# Designing a minibinder for FliA

The starting design is a 63-residue helical minibinder that rests its first and third helices against a largely hydrophobic surface of the flagellar biosynthesis protein FliA from the Telluria group.

Target: MRPDAGEVSDLWAYYVHSRDPAARERLLAAYTEFARMLAAKVFARRIFTEMEFDDYFQYARVGLIEAIDRYEPARGIKFETYASSRINGAMLNGIETCSELQQQLHARKRLVSQRVASLAEKAPEQAGAQDVFARLAEIAIGLAVGLALEESGMHMSEDAHYADNSYTAVEMKRLQSRIKVAVRALPPNQRQVITSHYLHHMAFEEVATNMSLTRGRVSQLHKQALAGLRIQLEKSSDMDLRF

Starting design: SVEEFLKEVYKLFQKLLKGEISVDEVIKKTKKLFEESGIFSKEAKKRVKFLIKILKILEKYSQ

In silico complex, binder last:
């Protein structure tokens, strides 16, 4: 359903002066089919199939809203002509963002899979309870080591979490500092694997290329590095915590 | 038994690595499993405490 051209013209004149939210909503409703038509054209020619039509349409509506807020009827350019490029741009920007997010998700899954595979390669049933404890600790250390090494990522949350006892906070900071020291004390190749993989988010294949090693050797160095970190951290009397 | 406890905790860690559960859930479930296991070994208790301490770092800085 489209309103008469005269009704839209009167609505534009009123909205440009008043900026009345109700008039804005009526203009949005009046041009919704125009935005939908543009979304249909982009959707029909799509190469990227990860998004549904409704996603294209929602981005088109964002562009439409921005165009309504910025349009000047006095310039003599028809609204549809003015808005077309802005609506198309909003849709193209949304497509680009979604593609980048999917690529980031795939890379993240690959890194996690490599960590799991590297630490699970030896799970002989004769390993015993002590070896399983060591493996679990090494997994936990691997998860924490990236956070411990990030200097810029250590900002704290708001004061809402300050109610905790400060003694526990001091012990956690001490443990984090000990992880940093332990990483720096690793043999150079082991340290480089840990920092490349956990701090710089490099897959083992990338680390191997940069270090002129095989992927298998990088996986071995990764296991050796985490074992070394565990041994260093277990030696401290500071690890005597209560539940 | 110790073997049963460790098998269950290992499953929790696999879920954590896949993003299927939170670190807080792993900490809570590991403590509960240990309490229910009836394990009284000083060595086992020390190892579980070490594990929990490391996980608490991850919990604190995980957003």
């Amino acid at each position: 359903m489209r309103p008469d051209a005269g009704e839209v013209s009167d609505l534009w004149a009123y909205y440009v002066h008043s900026r009345d939210p109700a008039a804005r909503e009526r203009l949005l409703a009046a041009y919704t089919e125009f935005a939908r038509m543009l979304a249909a054209k982009v959707f029909a020619r799509r190469i990227f199939t990860e998004m549904e039509f409704d996603d294209y349409f929602q981005y088109a509506r964002v562009g439409l809203i921005e165009a309504i807020d910025r349009y000047e009827p006095a310039r003599g350019i028809k609204f549809e002509t003015y808005a077309s490029s802005r609506i198309n741009g909003a849709m193209l920007n949304g497509i680009e963002t979604c593609s980048e997010l999917q690529q980031q998700l795939h890379a993240r899954k690959r890194l996690v899979s490599q960590r799991v595979a590297s630490l699970a390669e030896k799970a002989p049933e004769q390993a015993g309870a002590q070896d399983v404890f060591a493996r679990l600790a090494e997994i936990a250390i691997g998860l924490a080591v990236g956070l411990a090494l990030e200097e810029s990522g250590m900002h704290m949350s708001e004061d809402a979490h300050y109610a905790d006892n400060s003694y526990t906070a001091v012990e956690m900071k001490r443990l984090q500092s000990r992880i940093k020291v332990a990483v720096r004390a690793l043999p150079p190749n082991q340290r480089q694997v840990i920092t490349s993989h956990y701090l710089h988010h490099m897959a083992f294949e990338e680390v191997a290329t940069n270090m002129s090693l095989t992927r298998g050797r990088v996986s071995q160095l990764h296991k050796q590095a985490l074992a070394g970190l565990r041994i260093q951290l277990e030696k401290s009397s500071d690890m005597d915590l209560r539940f | 038994s110790v073997e049963e406890f460790l098998k269950e905790v290992y499953k929790l860690f696999q879920k954590l690595l896949k993003g299927e559960i939170s670190v807080d859930e792993v900490i809570k479930k590991t403590k509960k499993l240990f309490e229910e296991s009836g394990i009284f070994s000083k060595e086992a208790k020390k190892r579980v405490k070490f594990l929990i301490k490391i996980l608490k770092i991850l919990e604190k800085y995980s957003q």

The binder's first helix lies along target Phe133, Leu136, Ile139 and Leu143. Its third shares much of that surface and extends to target Met172, Leu175 and the C-terminal tail.

All structures and binding effects here are computed estimates that experiments would have to confirm. Each trial edits the running best, initially the starting design. Edited residues belong to the binder, and the residues they touch belong to the target.

## Trial 1: L6R/A44L/F50Y

Leu6 meets target Ala129, Val132 and Phe133, Ala44 grazes Phe133, and Phe50 contacts Ala137, Leu233 and Glu234. With these edits, would the binder hold on more firmly?

Prediction: No, far less firmly, and the starting design stays. The binder has no reliable placement. Arginine's charge may suit Leu6's greasy site poorly, but no edit is tested alone.

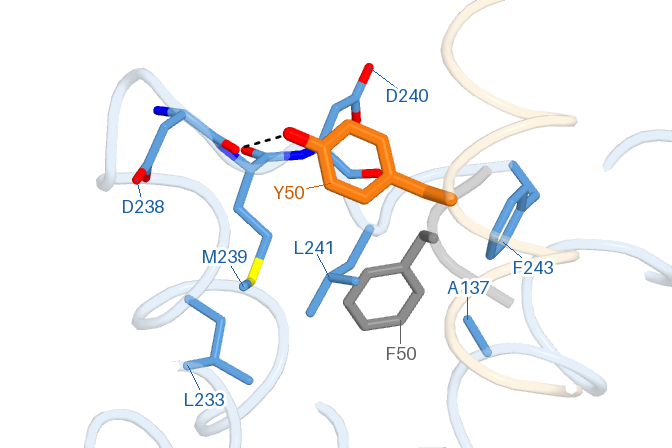
F50Y near target Ala137, Leu233 and Met239, with the old side chain gray, the new one orange and target residues blue. Only one of the repeated predictions is pictured each time, with dashes for its possible hydrogen bonds; the text counts only contacts that most of the models share.

## Trial 2: L16M

Leu16 leans against target Leu143. Is methionine here harmful or helpful to the complex?

Prediction: Harmful, so leucine stays. Met16 still reaches Leu143, and binder Lys53 picks up target Asp240, so the contacts do not explain the loss.

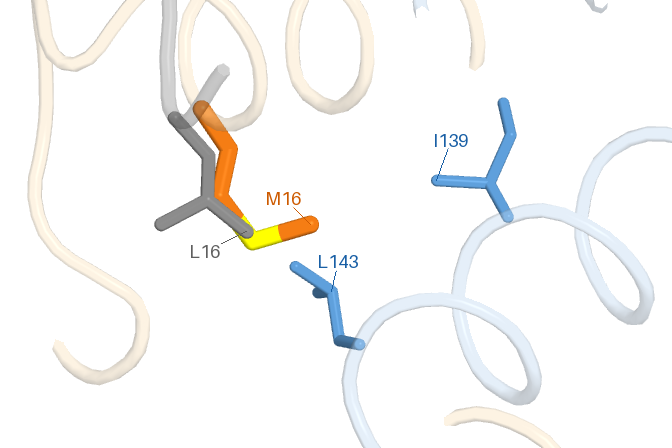
L16M beside target Ile139 and Leu143.

## Trial 3: F34L/A44V/L51Y

Phe34, in the second helix, has no lasting target contact. Ala44 brushes target Phe133, and Leu51 rests on Leu136. True or false: these edits would cost the binder some binding.

Prediction: True, much is lost, and they are dropped. The binder's position becomes uncertain. Tyrosine may crowd the surface around Leu136, though either other edit could contribute.

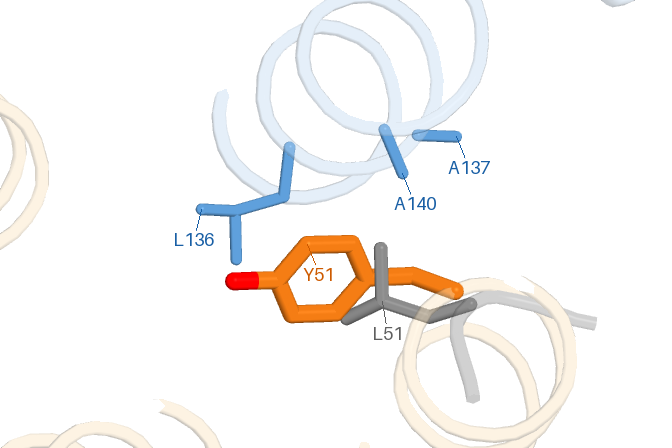
L51Y with target Leu136, Ala137 and Ala140.

## Trial 4: V2K/F34W/K53M

Val2 skims target Ala129 and Phe133, Phe34 makes no consistent contact, and Lys53 lies against Met239 and Leu241. Is this set likely to harm binding?

Prediction: No, likely neutral, and the running best stands. Lys2 only grazes Ala129, Trp34 adds no regular contact, and Met53 keeps Leu241 but not Met239. These positions may be tolerant, or their effects may cancel.

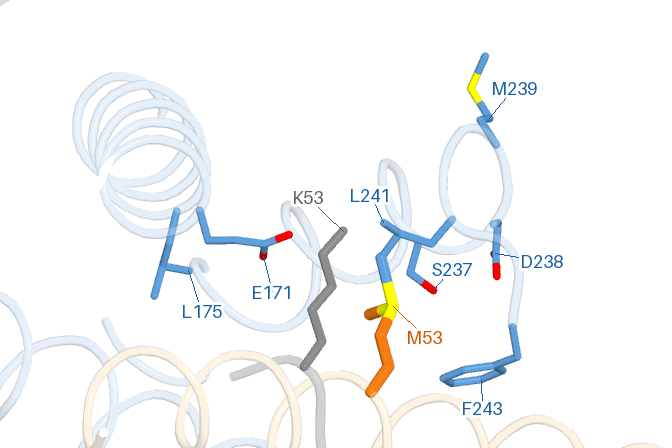
K53M near target Leu175, Met239 and Leu241.

## Trial 5: V2L

Val2 sits at the edge of contact with target Ala129 and Phe133. Would leucine help or hurt the interaction?

Prediction: Help, and V2L is carried forward. Leu2 settles against both residues, and binder Lys56 gains target Met172. The longer hydrophobic side chain probably closes a gap that valine leaves open.

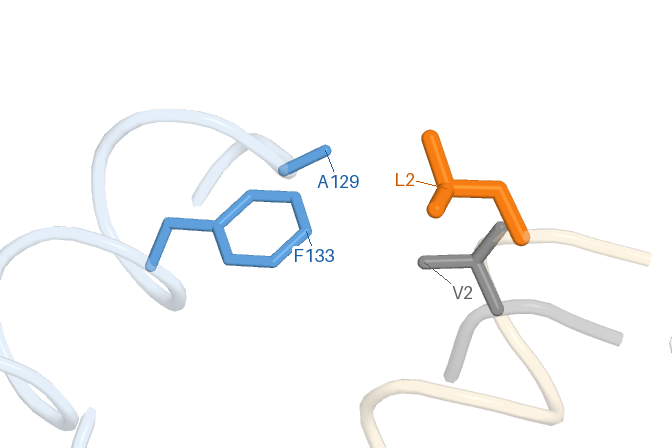
V2L beside target Ala129 and Phe133.

## Trial 6: F5W

In the running best, Phe5 no longer touches the target consistently. Would tryptophan give a firmer hold?

Prediction: No, a weaker one, so Phe5 stays. Trp5 reaches target Phe133, and binder Leu58 gains target Ala144. These gains leave the decline unexplained: added contact need not mean a better fit.

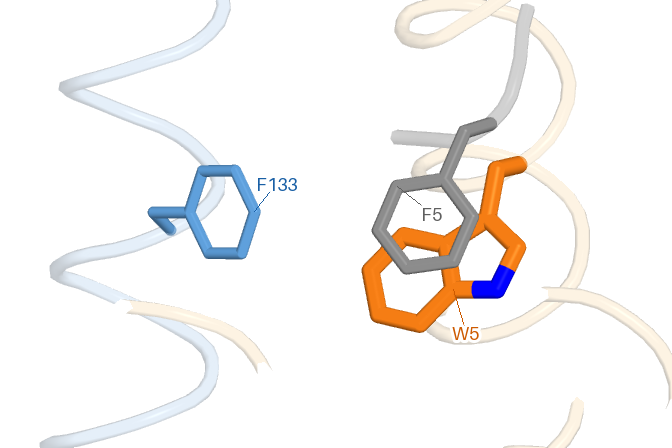
F5W next to target Phe133.

## Trial 7: F13L/L55H/L58K

Phe13 covers target Leu136 and Ile139, Leu55 meets Ala140, and Leu58 meets Leu143. Are these edits harmful or helpful?

Prediction: Very harmful, and none is kept. No dependable arrangement of the complex emerges. Histidine and lysine bring polarity to a hydrophobic face, a plausible cause, although F13L's share is unknown.

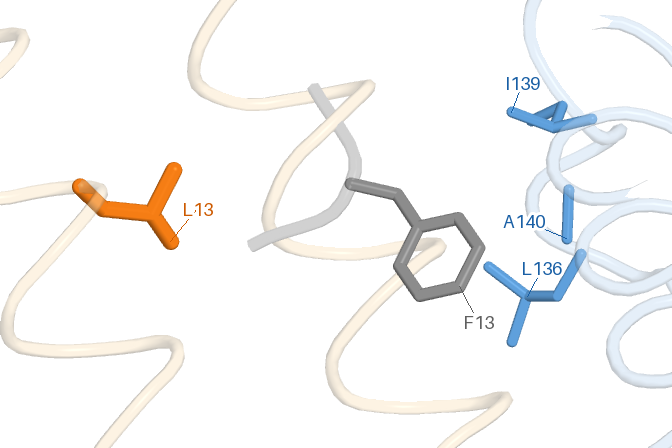
F13L, laid onto the earlier design's pose, with target Leu136, Ile139 and Ala140.

## Trial 8: R47Y/F50Y/Y61F

Arg47 lies against target Phe133, and Phe50 against Ala137, Leu233 and Glu234. Tyr61 touches Leu147, Gly153 and Met156 and hydrogen-bonds to Gln176. True or false: this combination would sacrifice binding.

Prediction: True, a great deal, and it is set aside. The binder cannot be placed with confidence. Phe61 lacks tyrosine's hydrogen-bonding hydroxyl, and F50Y recurs from trial 1, but neither is isolated as the cause.

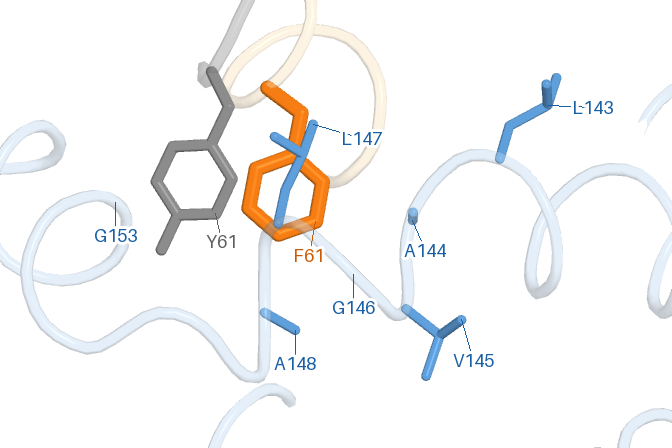
Y61F, laid onto the earlier design's pose, near target Leu147, Ala148 and Gly153.

## Trial 9: F13D

Phe13's ring sits over target Leu136 and Ile139. Is aspartate likely to harm binding?

Prediction: Yes, likely very harmful, so Phe13 stays. The complex loses any well-defined geometry. Aspartate probably leaves a hollow while forcing a charge against side chains that cannot compensate for it.

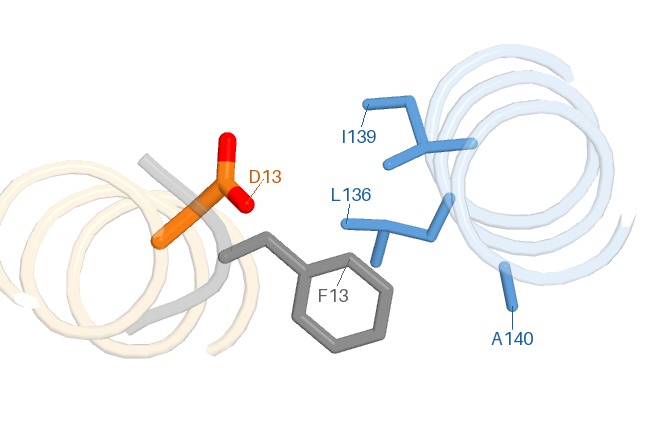
F13D, laid onto the earlier design's pose, facing target Leu136, Ile139 and Ala140.

## Trial 10: L17A

Leu17 nestles among target Val116, Ile139 and Leu143. Would alanine help or hurt?

Prediction: Hurt, badly, and leucine is retained. Where the binder sits is now unclear. A methyl group is presumably too short to fill this hydrophobic recess, suggesting that Leu17 is an anchor.

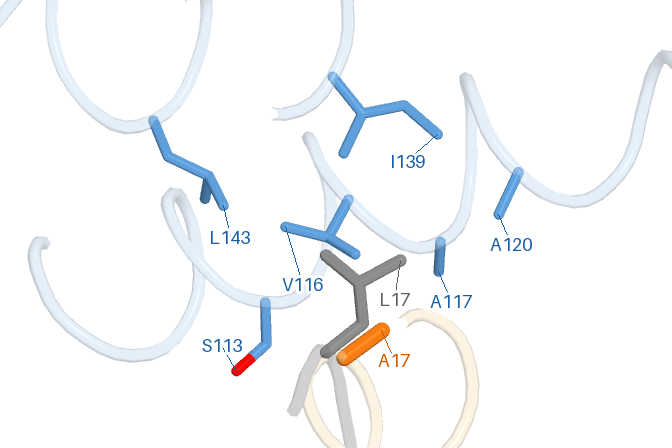
L17A among target Val116, Ala120, Ile139 and Leu143.

## Trial 11: V48Y

Val48 touches target Phe133 and Phe243. Would the binder grip more firmly with tyrosine?

Prediction: No, less firmly, so valine stays. Tyr48 keeps only Phe133. Binder Phe34 and Lys49 also lose target Phe243, and binder Leu51 loses target Ala137. The bulky ring may push the target's tail aside.

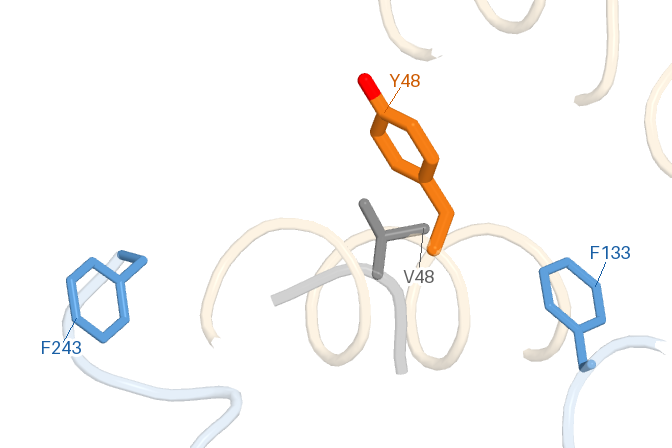
V48Y with target Phe133 and Phe243.

## Trial 12: L58V

Leu58 contacts target Leu143. Is valine harmful or helpful here?

Prediction: Helpful, and L58V joins V2L in the running best. Val58 meets target Leu143, Ala144 and Leu147, while binder Leu17 gains target Leu119 and Ala120. A shorter side chain that is still hydrophobic may let the helices sit closer.

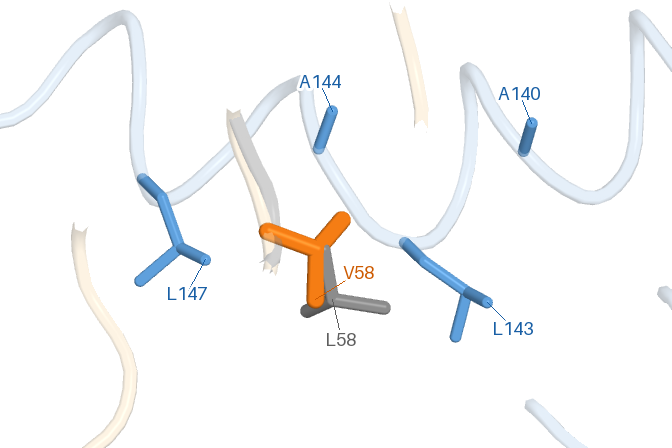
L58V against target Leu143, Ala144 and Leu147.

## Trial 13: F5L/K53F/Y61S

Phe5 now touches target Phe133. Lys53 forms a salt bridge with Glu171 and meets Leu175. Tyr61 contacts Leu147, Met154 and Met156 and hydrogen-bonds to Gln176. True or false: these edits would cost binding.

Prediction: False; binding is about the same, and the running best is unchanged. Leu5 loses its hold and Ser61 keeps only Leu147, but Phe53 spreads across target Glu171, Met172, Leu175 and Leu241. Contacts also shift near the binder's N-terminus, and gains may offset losses.

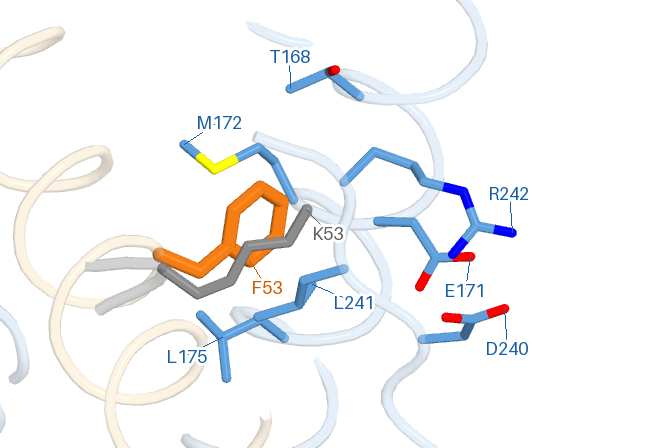
K53F amid target Glu171, Met172, Leu175 and Leu241.

## Trial 14: R47Q

Arg47 rests against target Phe133 and forms a salt bridge with Glu234. Is glutamine likely to harm binding?

Prediction: No, likely neutral, and arginine remains. Gln47 keeps Phe133 without the salt bridge, suggesting that this charge pair contributes little.

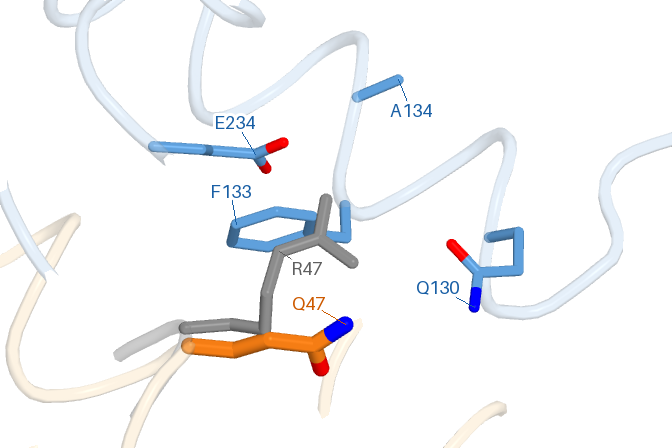
R47Q near target Phe133 and Glu234.

## Trial 15: F13M/I57F/K60Y

Phe13 contacts target Leu136 and Ile139, Ile57 meets Ala144, Met172 and Leu175, and Lys60 just reaches Met172. Would these edits help or hurt?

Prediction: Help, and all three are carried forward. Met13 keeps the old contacts and adds target Ala140. Phe57 adds Ala148, Gln176 and Ile179, while Tyr60 covers Thr168, Ala169 and Met172. The new rings probably bury more hydrophobic surface, though no edit can be credited alone.

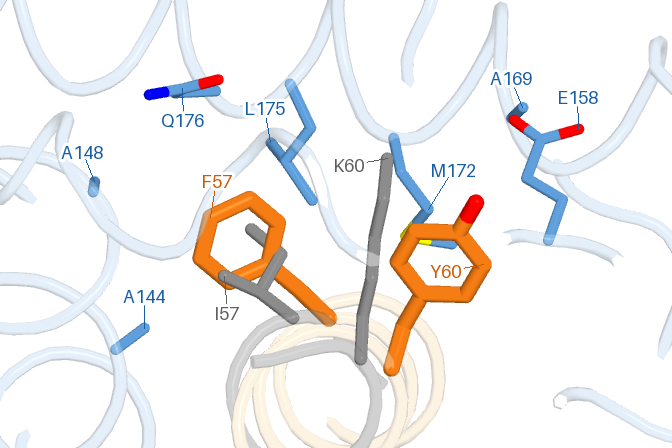
I57F/K60Y with target Ala144, Ala148, Ala169, Met172 and Leu175.

## Trial 16: L16V

Leu16 touches target Leu143, and its backbone hydrogen-bonds to Arg115. Would valine give a firmer hold?

Prediction: No, about as firm as before, so leucine stays. Val16 makes no lasting target contact, suggesting that these interactions are dispensable, though that leaves methionine's effect unexplained.

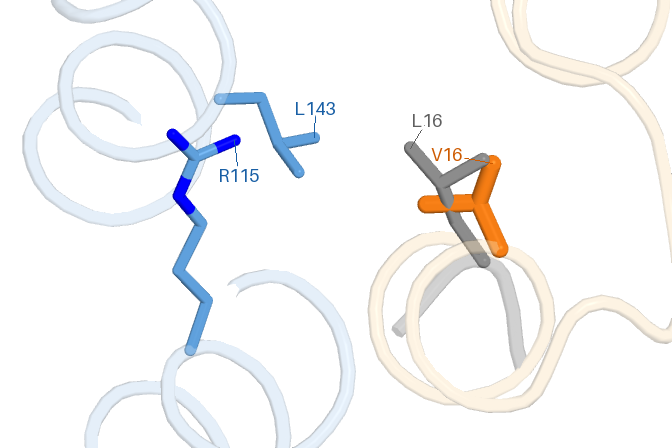
L16V near target Arg115 and Leu143.

## What this target wants

The overall best comes from trial 15 and carries V2L/F13M/I57F/L58V/K60Y. It has a confidently modelled interface and is predicted to bind far better than the start.

Final design: SLEEFLKEVYKLMQKLLKGEISVDEVIKKTKKLFEESGIFSKEAKKRVKFLIKILKFVEYYSQ

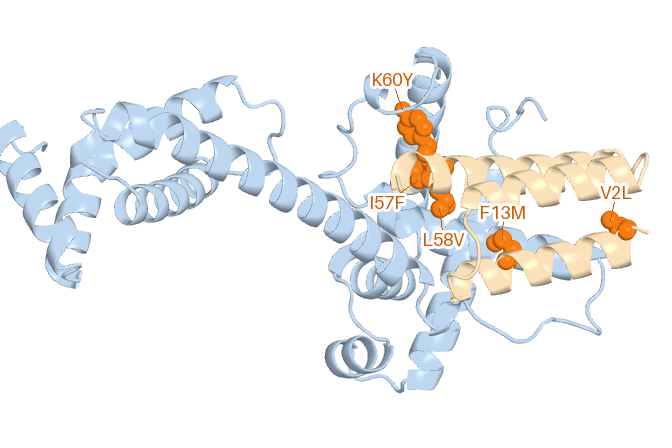
The final complex, with the target pale blue, the binder pale orange and side chains that differ from the start as orange spheres.

The predictions favor hydrophobic side chains sized to their sites. On the binder's first helix, that means leucine at 2 against target Phe133, methionine or phenylalanine at 13 over Leu136 and Ile139, and leucine at 17 beside Ile139. On the third, they favor compact valine at 48 and 58 and, in combination with Met13, aromatic rings at 57 and 60 around target Met172. Binder Leu6, Phe50, Leu51 and Leu55 also line the interface, but are changed only in groups, all of which fare much worse.

Salt bridges from binder positions 47 and 53 appear less important. The predictions argue against charge on the hydrophobic face, especially at 13, against trimming 17 to alanine, and against tryptophan at 5, methionine at 16 or tyrosine at 48.